A tryptophan, set in a helix beside a β-sheet, is the landmark of this site on a serine/threonine protein kinase from Mycobacterium, of which our sequence may be a single domain.

Target: MEGSLERVVCGQSSDPSGPSHAVFLLYATPNDVTRNFAHGAGVAGYSVASSCPGDQASPGTWGDSYRDQTAGLVECGTSAAGKPAVIWTDDDIRRLGIVEGNDIDTLYRWWRGNA

The starting minibinder has 74 residues: MKKKYLKKFLRLLKKLGLDPEKVEEEYADKNSFDVTYKVGNKTIEIEFFFSPNLKEKNVRKFIFSIFKYIKNFQ

The structures and outcomes here are all computed predictions, not measurements. At the start, the binder's third strand pairs with the target strand around R7 and V9, while its second helix lies across target V8, F24 and R95 and reaches that tryptophan, W110. Each candidate is compared with the baseline, the best design so far.

Let's talk about E47Q. Binder E47, in the third strand, makes a backbone hydrogen bond and a salt bridge with target R7. Predicted binding is about unchanged, and the baseline stays. The candidate has no reliable pose, so I can't say how glutamine sits.

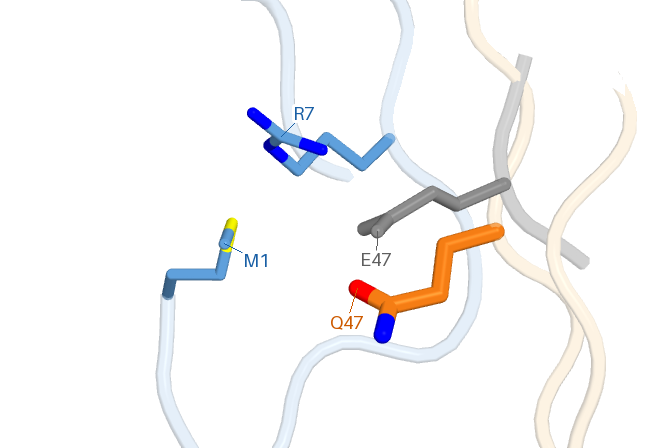
E47Q near target M1 and R7, with the old side chain gray, the new one orange and target residues blue. Here and below, any dashes link polar atoms that lie close in one sampled model; the text counts only contacts that most of the models share.

N72P alters the end of the second helix, where the asparagine's backbone hydrogen-bonds to target S13 and S14. Modelled binding remains comparable, so it isn't kept. Proline retains a bond to S14, and binder T43 gains a backbone bond to target G11, perhaps offsetting what is lost.

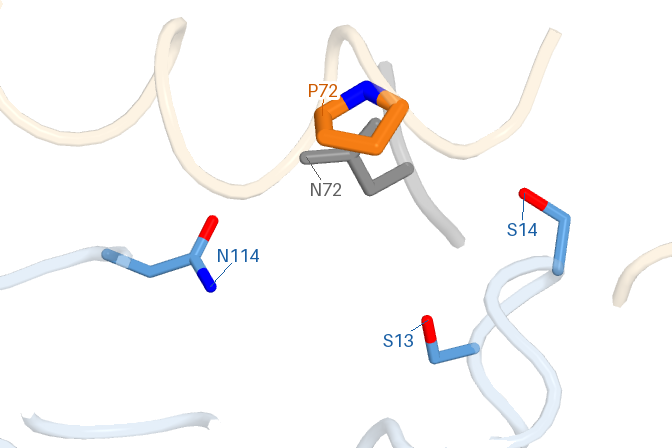
N72P with target S13, S14 and N114.

T43N changes a third-strand residue with no steady target contact. With it, the predicted association improves greatly, giving a new baseline. The asparagine pairs backbone to backbone with target G11 and also hydrogen-bonds to the main chain of G11 and Q12, while binder I44 settles against target C10. An amide suits exposed backbone, and probably helps fasten this end of the strand.

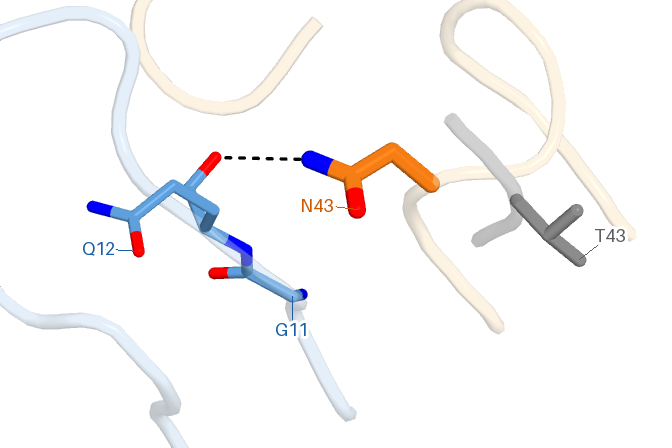
T43N with target G11 and Q12.

Consider E45L, where the glutamate's contact is a backbone bond to target V9. It worsens predicted binding and is dropped. Leucine keeps that bond, but binder N43 loses hydrogen bonds to target G11 and Q12, so the cost may lie further along the strand.

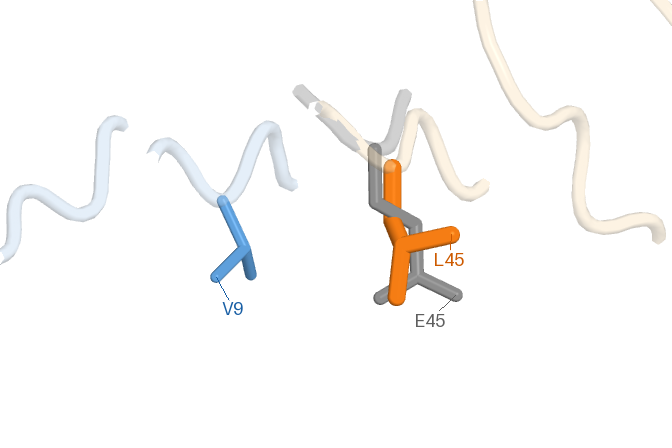
E45L with target V9.

F49L shrinks a third-strand residue that pairs with target L5 and rests against L5, E6 and R7. The variant is predicted to bind about as strongly as the baseline and is set aside. Leucine touches only L5, suggesting that the ring's wider reach adds little.

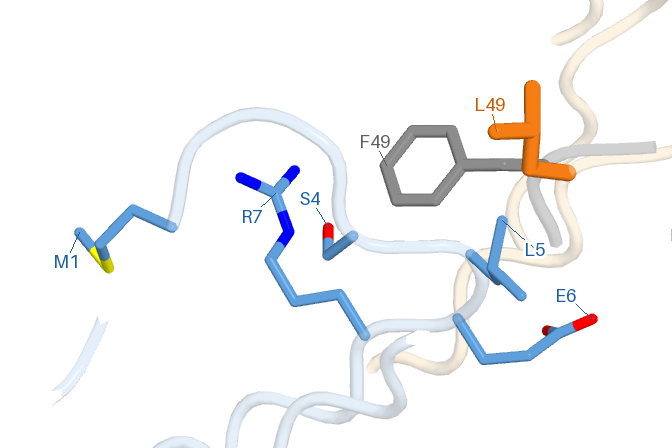
F49L with target M1, S4, L5, E6 and R7.

Now for F62R, in the second helix, where phenylalanine lies against target E6, V8, F24, L25, L26 and R95. It helps predicted binding and joins the baseline. Arginine hydrogen-bonds to the backbone of target D92 and lies along I93 and R94, despite R94's like charge, while binder K68 gains a salt bridge to target D90. A long side chain with a polar tip may suit this mixed patch of charged and greasy residues.

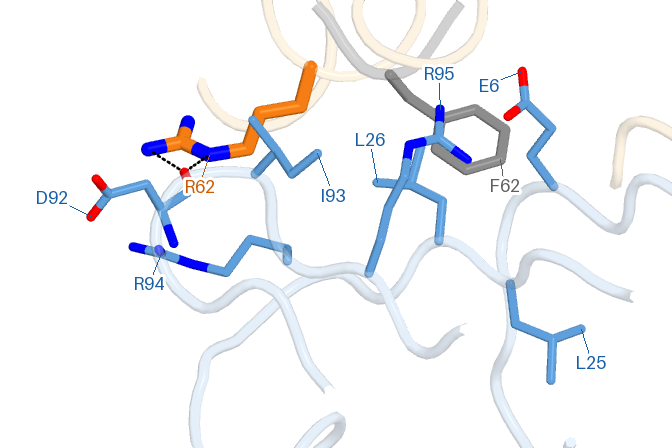
F62R with target E6, L25, L26, D92, I93, R94 and R95.

F49L returns on this baseline, where the phenylalanine contacts only target L5. Computed binding again remains comparable, and F49 stays. Leucine reproduces both the backbone bond and the packing, so the ring looks dispensable.

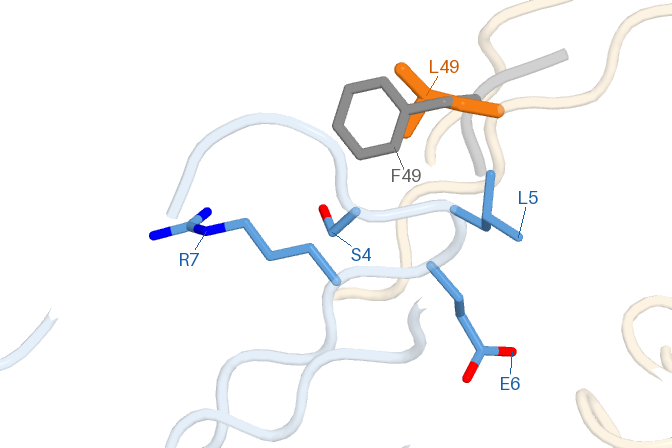
F49L with target S4, L5, E6 and R7.

S32G removes a side chain in the binder's second strand that has no steady contact with the target. The modelled association improves, and glycine is carried forward. It makes no contact either, but the interface shifts: binder K42 bonds to the backbone of target Q12, binder R62 and I66 meet target E6, and N43 loses its hold on target G11. The effect is presumably indirect, and the contacts don't reveal its cause.

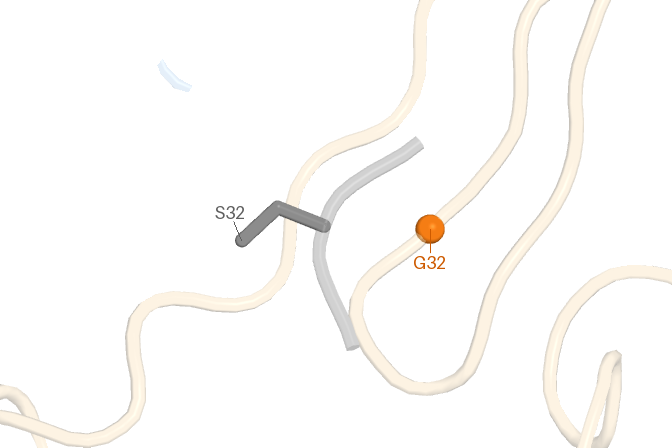
S32G, with the old binder laid onto the new pose and no target residue close enough to draw.

Consider N72P in this setting, with the asparagine still bonded to target S13 and S14. It sharply worsens predicted binding and is rejected. Proline keeps S14 and reaches target W110, but binder Y69 loses its hydrogen bond to target R95, and binder L54 leaves target L5. Since the same mutation was neutral earlier, its effect seems to depend on the surroundings.

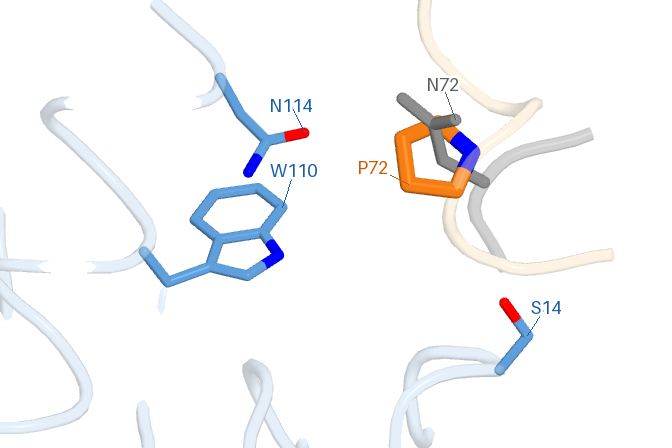
N72P with target S14, W110 and N114.

N58E and Y69A come together. Binder N58 is a loop residue without steady contact, while Y69, in the second helix, packs against target V8 and F24 and hydrogen-bonds to R95. The variant is predicted to bind far less strongly, and the baseline stands. E58 forms a salt bridge with target R94, A69 touches F24 and R95, and binder L54 again leaves target L5. Losing the ring may leave a gap, but neither mutation can be blamed individually.

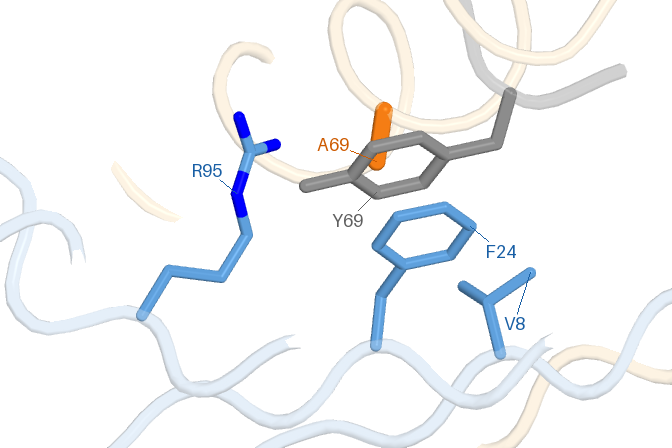
Y69A with target V8, F24 and R95.

Let's talk about Y69A combined with N72P, replacing the tyrosine on target V8, F24 and R95 and the asparagine on S13 and S14. The pair helps predicted binding, and both enter the baseline. A69 touches F24, and P72 holds S14 and packs against W110. Binder S65 gains hydrogen bonds to target R95, and binder I70 reaches target C10. Proline alone was very costly on the same baseline, so I infer that the two cooperate, the smaller alanine perhaps letting the helix settle in a way that accommodates proline.

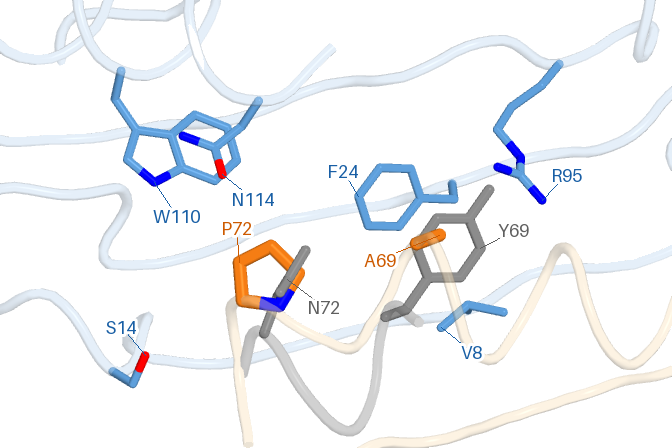
Y69A and N72P with target V8, S14, F24, R95, W110 and N114.

E45Y puts a ring on the strand residue whose backbone pairs with target V9. Predicted binding deteriorates severely, so E45 stays. No trustworthy pose emerges, but given leucine's result, this position may dislike bulky, less polar side chains.

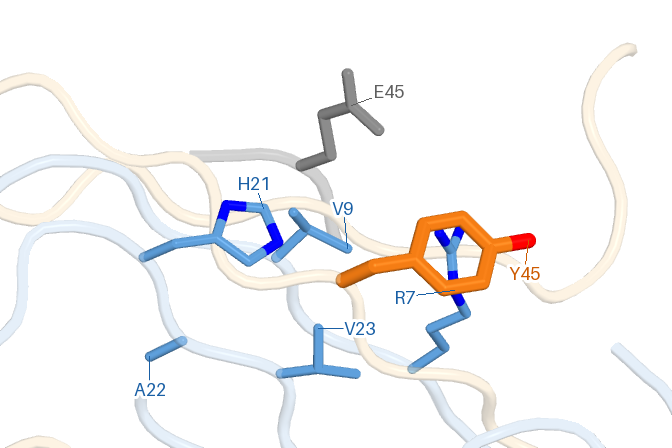
E45Y laid onto the earlier design's pose, with target R7, V9, H21, A22 and V23.

F49W enlarges the residue that pairs with and leans on target L5. The modelled association seems to hold, and the baseline is unchanged. Tryptophan makes the same contacts, though binder E56 loses a salt bridge to target R94. Position 49 apparently accepts hydrophobic side chains of quite different sizes.

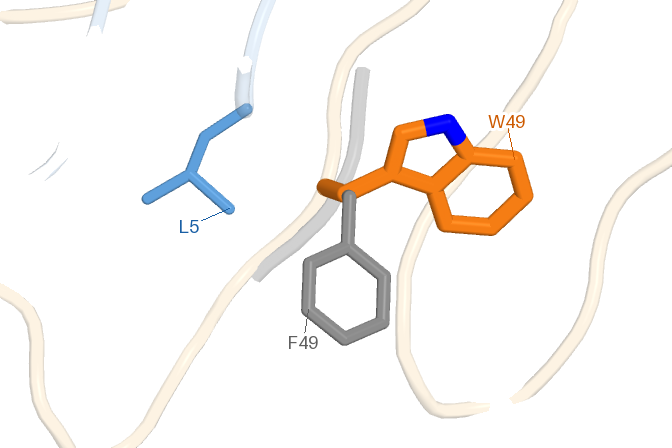
F49W with target L5.

Consider N41L, at a binder loop position with no steady target contact. It worsens predicted binding and is discarded. Leucine finds no partner either. Binder N43 regains bonds to target G11 and Q12, but K42 loses its bond to Q12, and binder L54 and E56 let go of target L5 and R94. Asparagine often stabilizes turns, so replacing it may disturb the adjoining strand.

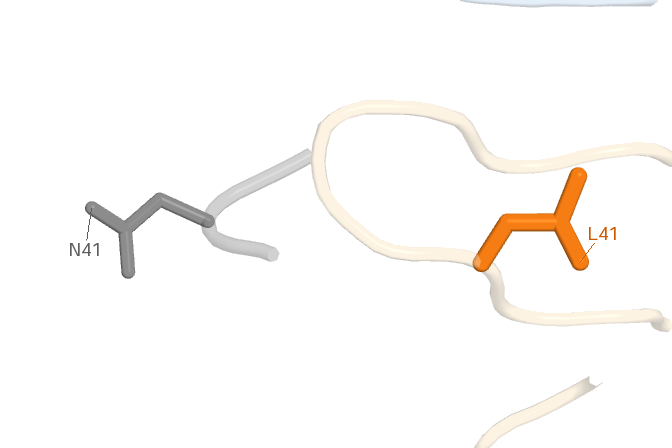
N41L, with the old binder laid onto the new pose and no target residue near enough to show.

E47L replaces a glutamate whose only contact is now its backbone bond to target R7. This variant is expected to bind far less strongly than the baseline and isn't kept. Leucine preserves the bond and even packs against R7, so the contacts don't explain the drop. A polar side chain may simply be a better neighbor for arginine.

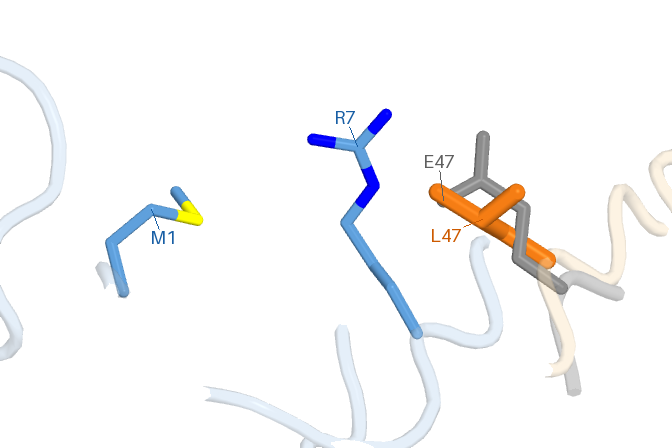
E47L with target M1 and R7.

Now take K2L with K42P. Binder K2, near the N-terminus, has no steady contact, while K42 lies against target Q12 and bonds to its backbone. Together they badly hurt predicted binding, and both lysines stay. Neither new residue holds the target, and binder E56, R62 and I70 lose contacts with target R94, L5 and C10, respectively. Proline fits strands poorly and is my suspect, though this candidate doesn't isolate it.

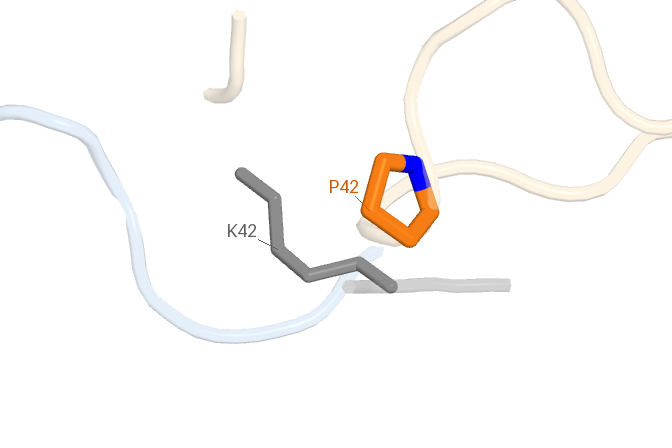
K42P, with the old binder laid onto the new pose and no target residue within drawing range.

E47Q is tried on the present baseline, at the glutamate paired with the backbone of target R7. Computed binding remains comparable, and E47 stays. Glutamine keeps the bond and packs against R7, much as leucine did, which suggests that polarity matters here more than charge.

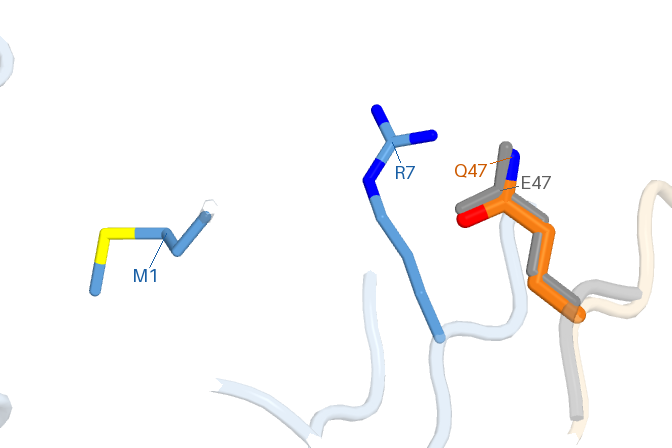
E47Q with target M1 and R7.

I66Q changes a second-helix residue resting on target E6 and V8. With it, the predicted association deteriorates greatly, and it is rejected. There is no dependable pose to inspect, but an amide is probably a poor substitute for isoleucine against valine.

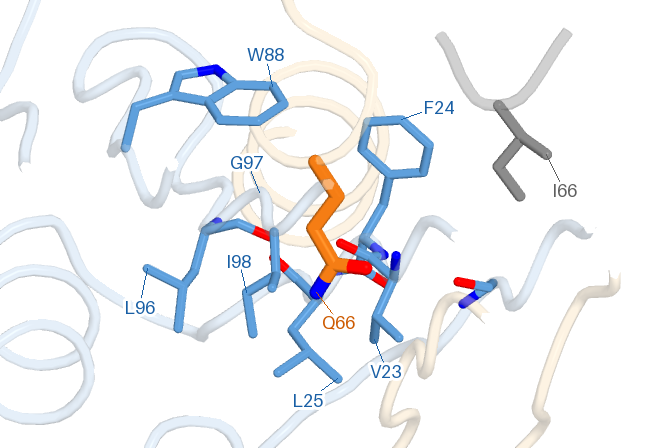
I66Q laid onto the earlier design's pose, with target V8, V23, F24, L25, W88, L96, G97 and I98.

The best design carries S32G, T43N, F62R, Y69A and N72P. It has a confidently modelled interface and is predicted to bind far better than the start.

Its sequence is: MKKKYLKKFLRLLKKLGLDPEKVEEEYADKNGFDVTYKVGNKNIEIEFFFSPNLKEKNVRKRIFSIFKAIKPFQ

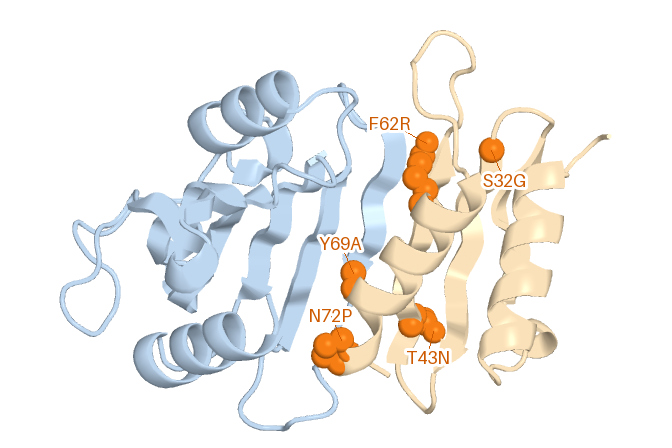
The final complex, with the target pale blue, the binder pale orange and the side chains that differ from the start as orange spheres.

For this target, the predictions favor a strand paired with its L5, R7 and V9 through binder positions 49, 47 and 45. They prefer glutamate at 45 and glutamate or glutamine at 47, while leucine, phenylalanine and tryptophan all serve at 49. Toward the target's G11–Q12 loop, they favor N41, K42 and N43, although N43 has no steady contact in the final model. G32 helps from outside the interface.

On the binder's helix, they favor arginine at 62, which ends up salt-bridged to target E6, and hydrophobic I66 over target V8. Binder S65 bonds to target R95, and F73 nestles among target C10, P19, A22, F24 and W110, though neither was varied. Alanine at 69 and proline at 72 are favored as a pair. The predictions argue against separating those two, against leucine at 41, 45 or 47, tyrosine at 45 or glutamine at 66, and probably against proline at 42.